# Substitutions in a nanobody against a lupin knottin

The starting design is a 120-residue nanobody, modeled with its three binding loops (CDRs) and part of its framework against a Lupinus knottin of the scorpion toxin type.

Target sequence: MAEAFVKKMTLFIVVTLLVWKIQPAECNALNYPLSPCSQPDCMDNCKRILRELYIIGFCANISSCICIYI

Starting nanobody: QVQLQESGGGLVQPGGSLRLSCAASGSISGILAMGWYRQDPGKGRELVALIFNSGTLIYAGSVKGRFTISRDNAKNTVYLEMSSLKPEDTAVYYCNAAEETSSSGIEDFWGQGTQVTVSS

Predicted structure:
Amino acid sequence: MAEAFVKKMTLFIVVTLLVWKIQPAECNALNYPLSPCSQPDCMDNCKRILRELYIIGFCANISSCICIYI
Amino acid sequence: QVQLQESGGGLVQPGGSLRLSCAASGSISGILAMGWYRQDPGKGRELVALIFNSGTLIYAGSVKGRFTISRDNAKNTVYLEMSSLKPEDTAVYYCNAAEETSSSGIEDFWGQGTQVTVSS
Repeated sequence: MAEAFVKKMTLFIVVTLLVWKIQPAECNALNYPLSPCSQPDCMDNCKRILRELYIIGFCANISSCICIYI
Repeated sequence: QVQLQESGGGLVQPGGSLRLSCAASGSISGILAMGWYRQDPGKGRELVALIFNSGTLIYAGSVKGRFTISRDNAKNTVYLEMSSLKPEDTAVYYCNAAEETSSSGIEDFWGQGTQVTVSS
């Protein structure tokens, strides 16, 4: 009981510290209305908006474009 | 079609603050987003901050936490509050209005640009 609790607390602390200290390259998301949404239009618009920060663009649905950027 | 009137640039010391303003007029009903890009000589324009008509805000990582974009819808004006300015922030800042076209593309409208210089 006490050993399992200590292991859980230790794991939580280690994971929390790793998340805080070792952040992967941050990716951000922009979601904006585009109706109708097509993959080429969404991708082109994301590139135009985000320029060098652009990673990828894709439609979430027929009326929504998602841009991922750094 | 869309006219953009910029103001607020200038010379400031490192750690200083500036406020840029950009007022939109003309055919503004189709504007999807407004904000700011910046450009060094010989380079392309790079995103600084945008505010979408939905209220969504985006910032370049290099300015996040130091710059704040906001909009006054009654005046169709966006503001960029720049604080903790660094020499690396030196650039020509362009107001941008992004309008959605009938073919689901984006058309950009640009202000004339305002110089921001951060130098000791």

Numbering runs sequentially along each chain and follows no antibody scheme. The nanobody's Leu32, in CDR1, rests on target Tyr32. In CDR2, Phe52 packs against target Leu30 and Tyr32, and Ile58 against target Leu30 and Tyr69. In the framework, Tyr37 hydrogen-bonds to the backbone of target Ile49, Leu47 meets target Leu50 and Leu53, and Glu46 lies near the like-charged target Glu52. In CDR3, Ser104 and Ile106 contact target Asn45, and Asp108 forms a salt bridge with target Arg51.

All structures and binding outcomes here are computed predictions, not measurements. Each design is made from the best one so far, called the reference, and compared with it. Substitutions are always in the nanobody.

## Ser104→Asn/Ile106→His

Is Ser104→Asn/Ile106→His predicted to be harmful or helpful? Harmful, apparently. In CDR3, Asn104 gives up serine's backbone hydrogen bond to target Asn45 and bonds to the backbone of target Ser35 and Pro36. His106 keeps isoleucine's contacts with target Arg48, hydrogen-bonds to Asn45 and reaches Ile49. New polar contacts may not repay the cost of shedding water, but neither substitution can be blamed separately. The starting design remains the reference.

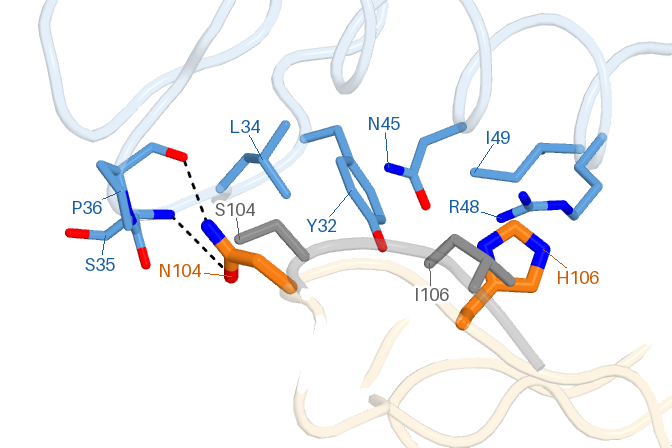
Ser104→Asn/Ile106→His near target Ser35, Pro36, Asn45 and Arg48, with old side chains gray, new ones orange and target residues blue. In every panel, a dashed line is a polar contact in that particular model; a bond that most other predictions lack is treated as absent in the text.

## Ala98→Asp

Relative to the reference, is the Ala98→Asp variant a tighter or a looser binder in the model? Tighter. Ala98, in CDR3, has no lasting contact, whereas aspartate hydrogen-bonds to target Tyr32 and forms a salt bridge with Arg48 on the target's helix. One short carboxylate thus engages both a strand and the helix, which seems to outweigh the backbone hydrogen bonds lost by the nanobody's Ser104 and Ile106. This design becomes the reference.

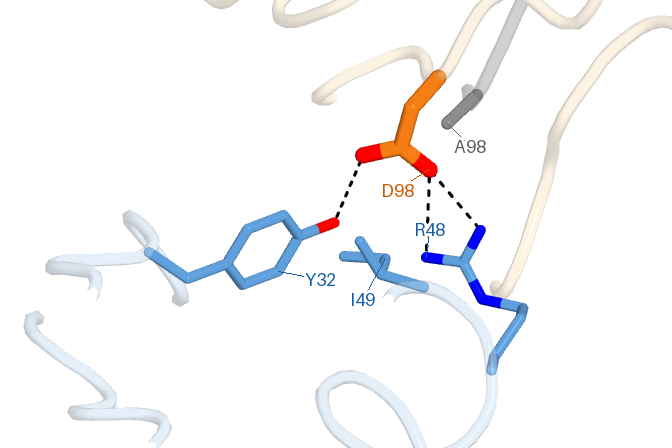
Ala98→Asp with target Tyr32, Arg48 and Ile49.

## Ser103→Ala

Is the Ser103→Ala version predicted to bind better than the reference? No, they are on par. This CDR3 serine only brushes target Leu34, Ser35 and Pro36, and alanine makes no consistent contact. The hydroxyl appears dispensable, and the reference is unchanged.

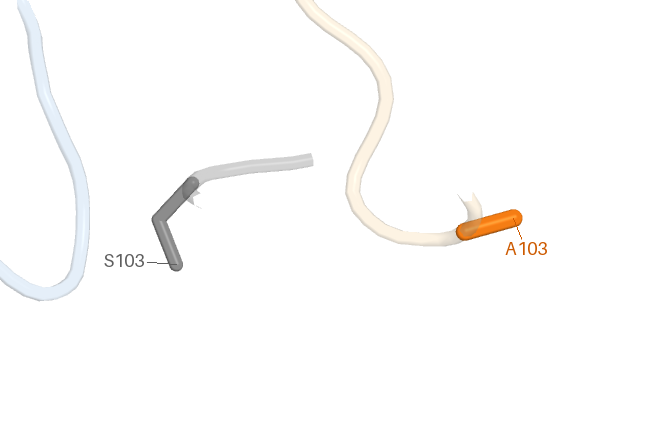
Ser103→Ala, with the old binder laid onto the new pose and no target residue close enough to draw.

## Glu107→Pro

If you tried Glu107→Pro, what predicted effect on binding would you anticipate? Essentially no change. Neither residue holds a contact from this CDR3 position, although the nanobody's Phe52 picks up packing on target Tyr32. The loop seems to tolerate proline's restricted backbone, but the substitution is not kept.

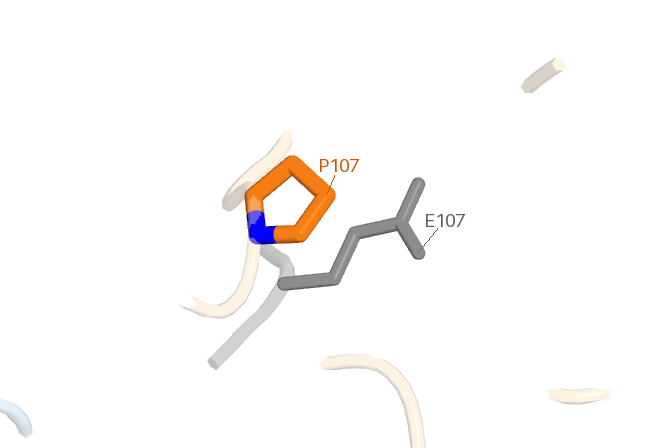
Glu107→Pro, with no target residue near enough to show.

## Asp98→Ile

Which direction does the computed affinity move with Asp98→Ile? Sharply downward. Isoleucine packs on target Ile49 but can neither hydrogen-bond to Tyr32 nor pair with Arg48. The nanobody's Ser104 and Ile106 gain contacts, yet these apparently cannot replace the carboxylate's two polar interactions. Asp98 stays.

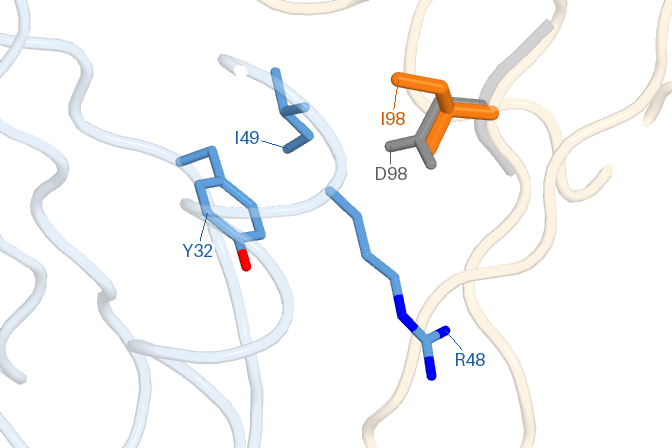
Asp98→Ile beside target Tyr32, Arg48 and Ile49.

## Ile106→Val

Does the model find Ile106→Val harmful or helpful? Neither, apparently. Valine, one carbon shorter, loses isoleucine's packing against target Arg48. That contact therefore seems to contribute little, and the reference keeps Ile106.

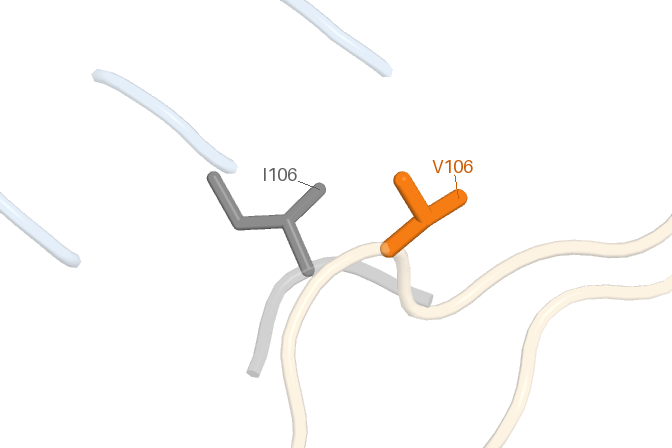
Ile106→Val, with the old binder laid onto the new pose and no target residue within drawing range.

## Phe52→Leu/Asp108→Phe

Is the Phe52→Leu/Asp108→Phe variant expected to bind more tightly or more loosely? Much more loosely, and the model cannot place it reliably on the target. In the reference, Phe52 packs on target Leu30, and Asp108 now forms its salt bridge with target Arg48. This design removes both an aromatic contact and a complementary charge. Either could explain the result, and neither substitution is kept.

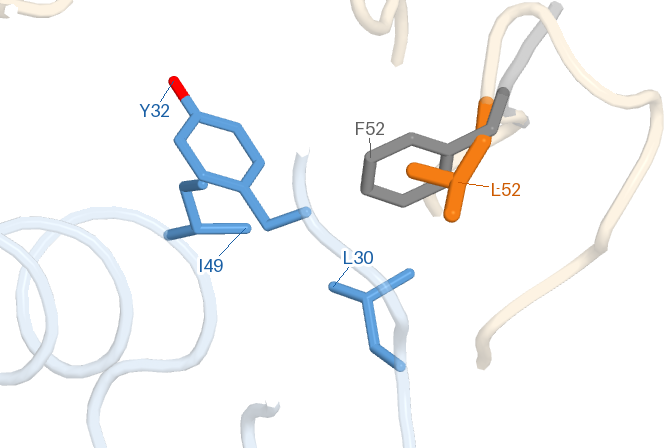
Phe52→Leu near target Leu30, Tyr32 and Ile49, with the variant laid onto the earlier design's pose.

## Asp98→Ile/Ile106→Leu

Does Asp98→Ile/Ile106→Leu make a better predicted binder than the reference? No, a poorer one. Position 98 again loses its bonds to target Tyr32 and Arg48, and only grazes Ile49. Where Ile106 packs on Arg48 alone, leucine also reaches target Asn45 and Ile49 and adds a backbone hydrogen bond to Arg48. The decline is smaller than with Asp98→Ile alone, so Leu106 may partly compensate. The reference stands.

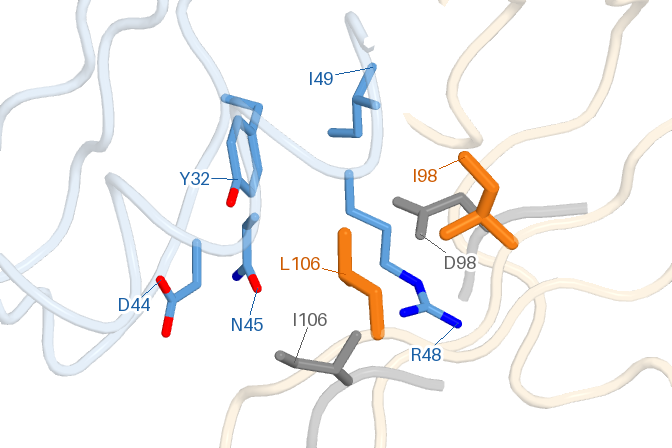
Asp98→Ile/Ile106→Leu with target Tyr32, Asn45, Arg48 and Ile49.

## Tyr59→Ile/Asp108→Val

What would you expect the model to give for Tyr59→Ile/Asp108→Val? A large decline. Position 59, in CDR2, loses only a glancing contact with target Leu53. Val108 packs against target Arg48 but cannot form aspartate's salt bridge. The missing charge is a plausible cause, although the tyrosine could also support the nanobody's own structure. Both are left as they were.

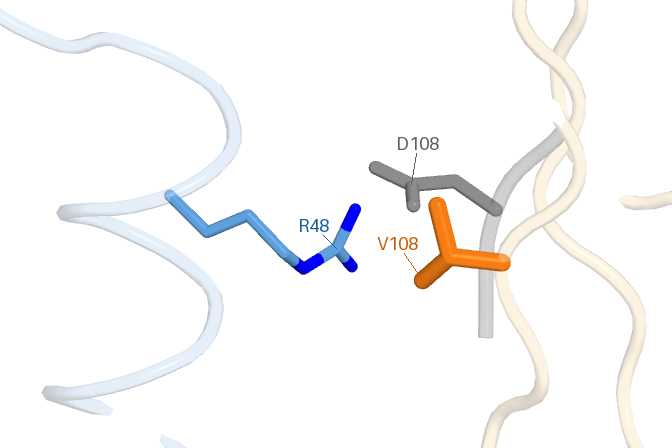
Asp108→Val next to target Arg48.

## Leu50→Tyr/Asp98→Trp

Which way does predicted affinity go with Leu50→Tyr/Asp98→Trp? Steeply downward, with no dependable binding pose. The nanobody's Leu50, in CDR2, lies at the edge of contact with target Ile49, while Asp98 bonds to target Tyr32 and Arg48. Two bulky rings may crowd this region, and the carboxylate is gone too, so the causes cannot be separated. The design is set aside.

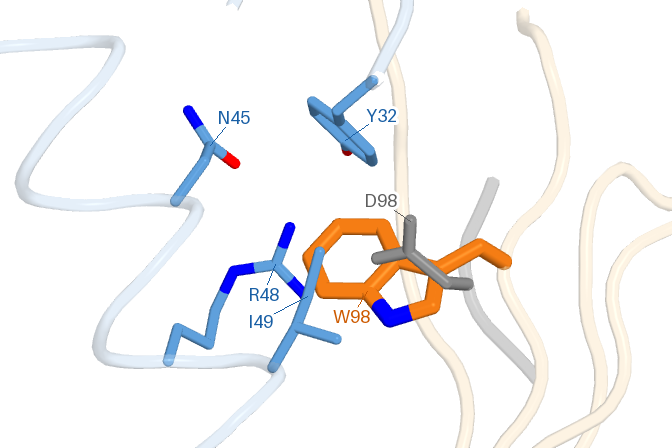
Asp98→Trp among target Tyr32, Asn45, Arg48 and Ile49, with the variant laid onto the earlier design's pose.

## Phe52→Tyr

Is Phe52→Tyr harmful or helpful to predicted binding? Very harmful, apparently, and no trustworthy pose emerges. Phenylalanine packs on Leu30, in a strand of the target, and tyrosine adds only a hydroxyl. That group may lack room or a bonding partner in these largely nonpolar surroundings, though without a pose this is conjecture. Phe52 stays.

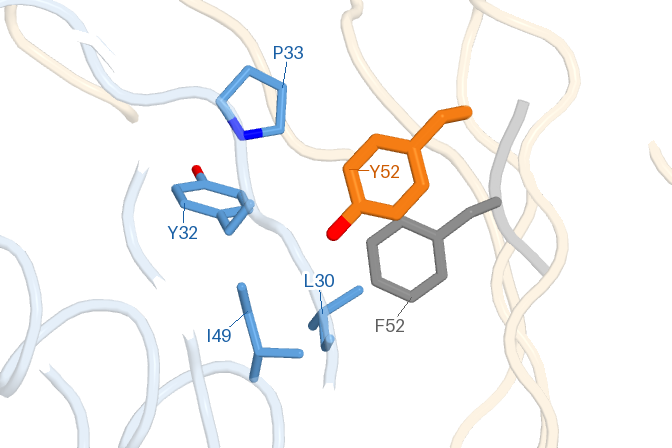
Phe52→Tyr with target Leu30, Tyr32, Pro33 and Ile49.

## Asp98→Ser

Is the Asp98→Ser variant modeled as a tighter or a looser binder than the reference? Far looser. Serine is small and polar, but it keeps neither the hydrogen bond to target Tyr32 nor the salt bridge to Arg48. Polarity alone seems insufficient without aspartate's reach and charge, so the reference is retained.

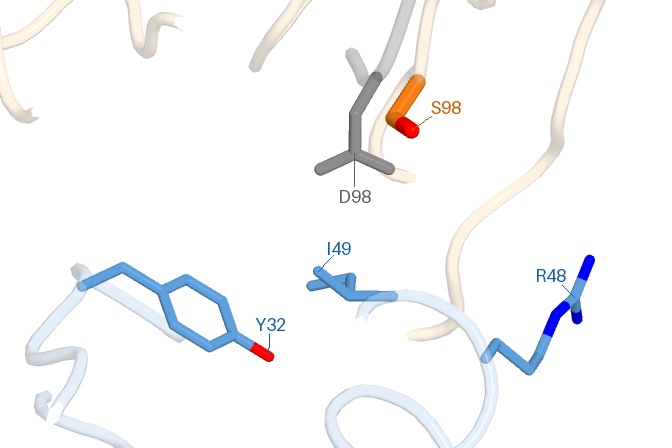
Asp98→Ser facing target Tyr32, Arg48 and Ile49.

## Leu50→Ile

Is the Leu50→Ile version a better binder than the reference, as computed? Yes, it is the better binder. Both residues make only marginal contact with target Ile49, so direct contacts do not explain the gain. Elsewhere, the nanobody's Phe52 regains target Tyr32 and its Asp108 adds packing on target Arg48. Isoleucine's branching close to the backbone may help position its neighbors. This design, carrying Ile50 and Asp98, is the new reference.

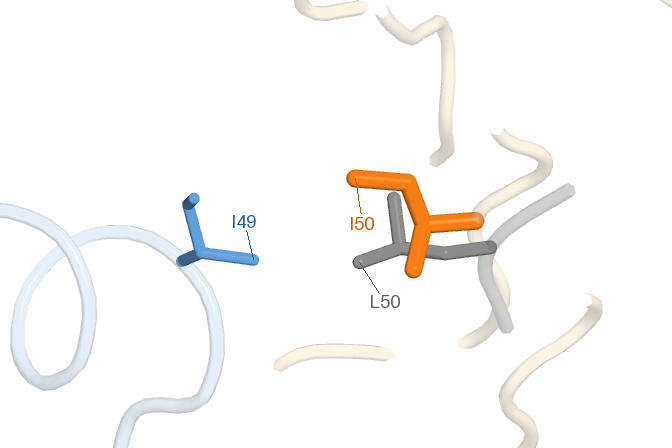
Leu50→Ile with target Ile49.

## Thr101→Arg

If you tried Thr101→Arg, what would you anticipate for predicted binding? No real change. Neither threonine nor arginine settles against the target from this CDR3 position, which probably explains why the added length and charge matter so little. Thr101 remains.

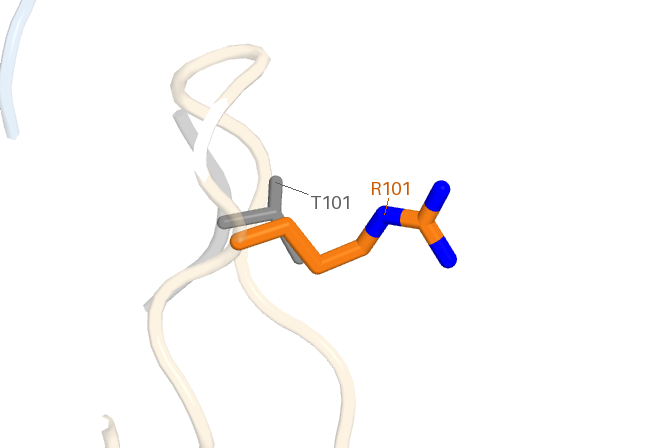
Thr101→Arg, with no target residue close enough to appear.

## Asp98→Ser with Ile50 in place

Where does computed affinity move when Asp98→Ser is made in this reference? Far downward. Serine again loses the bonds to target Tyr32 and Arg48, and the nanobody's Leu32 and Phe52 also come away from Tyr32. Ile50 does not appear to lessen the dependence on Asp98, which is kept.

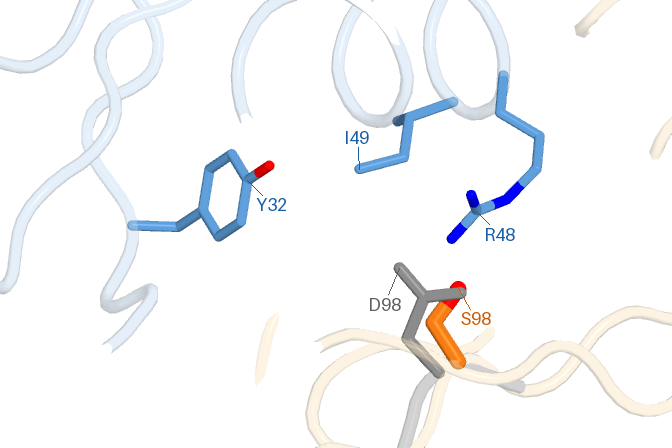
Asp98→Ser in the Ile50 design, near target Tyr32, Arg48 and Ile49.

## Glu100→Gly/Glu107→Pro

Does Glu100→Gly/Glu107→Pro come out harmful or helpful in the model? Helpful, apparently. Neither CDR3 glutamate has a stable contact, whereas Gly100 skims target Tyr32 and Pro107 packs on target Arg48. Asp98 adds packing on Tyr32, while the nanobody's Phe52 and Ile106 lose theirs. A flexible glycine and a rigid proline may let the loop sit differently. Proline alone was neutral in an earlier reference and glycine is untested alone, so the credit goes to the pair. This design becomes the reference.

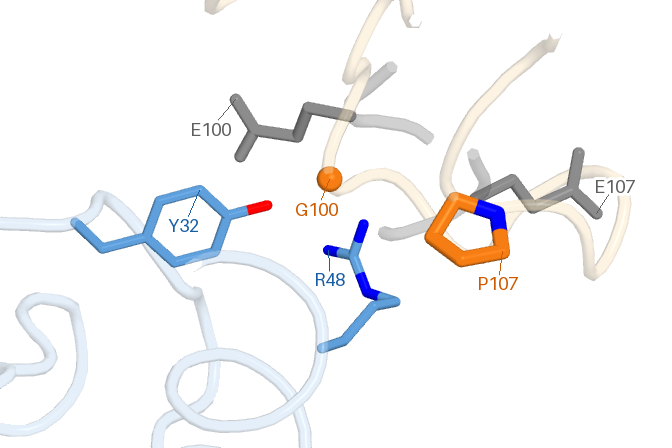
Glu100→Gly/Glu107→Pro with target Tyr32 and Arg48.

## Ile58→Met

Is the Ile58→Met variant predicted to be a tighter or a looser binder? Much looser, and its placement on the target is uncertain. From CDR2, Ile58 packs into a hydrophobic cluster of target Leu30, Leu50 and Tyr69. Methionine is also nonpolar, but it is longer, unbranched and more flexible, which suggests that shape matters here. Ile58 is retained.

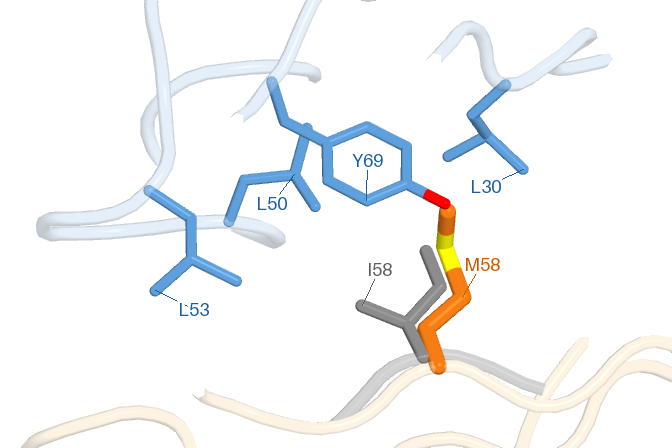
Ile58→Met among target Leu30, Leu50, Leu53 and Tyr69, with the variant laid onto the earlier design's pose.

## Phe52→Met

Is the Phe52→Met version expected to outperform the reference? No, it is a poorer predicted binder. Methionine still packs on target Leu30, while the nanobody's Tyr37 loses its packing on target Ile49 and its Ile50 gains some. These shifts do not clearly explain the decline, but a flat, rigid, nonpolar ring may fit best. The reference is unchanged.

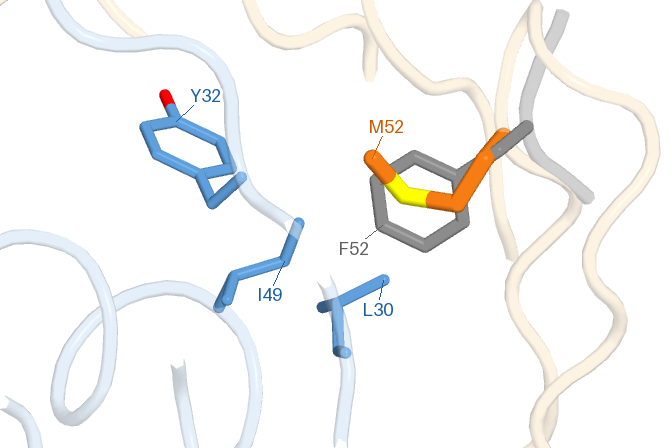
Phe52→Met beside target Leu30, Tyr32 and Ile49.

## What this target wants from a binder

The best design carries Leu50→Ile/Ala98→Asp/Glu100→Gly/Glu107→Pro. It is predicted to bind far better than the starting design, and its interface is modeled with confidence.

Final nanobody: QVQLQESGGGLVQPGGSLRLSCAASGSISGILAMGWYRQDPGKGRELVAIIFNSGTLIYAGSVKGRFTISRDNAKNTVYLEMSSLKPEDTAVYYCNADEGTSSSGIPDFWGQGTQVTVSS

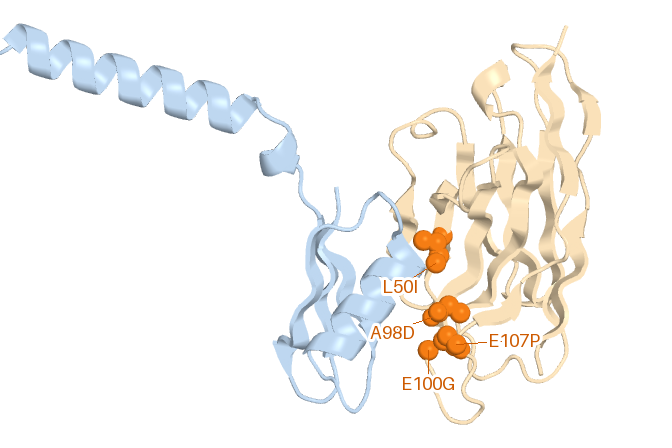
The whole final complex, with the target pale blue, the nanobody pale orange and side chains that differ from the start as orange spheres.

The predictions favor negative charge around target Arg48. The clearest case is the nanobody's Asp98, which also hydrogen-bonds to target Tyr32, and every design replacing it fares worse. Asp108 supplies a second salt bridge to Arg48 and looks worth keeping, although it is only ever replaced alongside another residue.

They also favor closely fitted nonpolar side chains: Phe52 against target Leu30, Ile58 against target Leu30, Leu50 and Tyr69, and isoleucine over leucine at nanobody position 50. Gly100 and Pro107 help as a pair. The nanobody's Leu32, Tyr37 and Leu47 complete the interface but are never varied, nor is Glu46, which still sits near the like-charged target Glu52.

The predictions argue against removing the aspartates, putting tyrosine or methionine at nanobody position 52, or putting methionine at 58. The single substitutions tried at 101, 103 and 106 make little difference.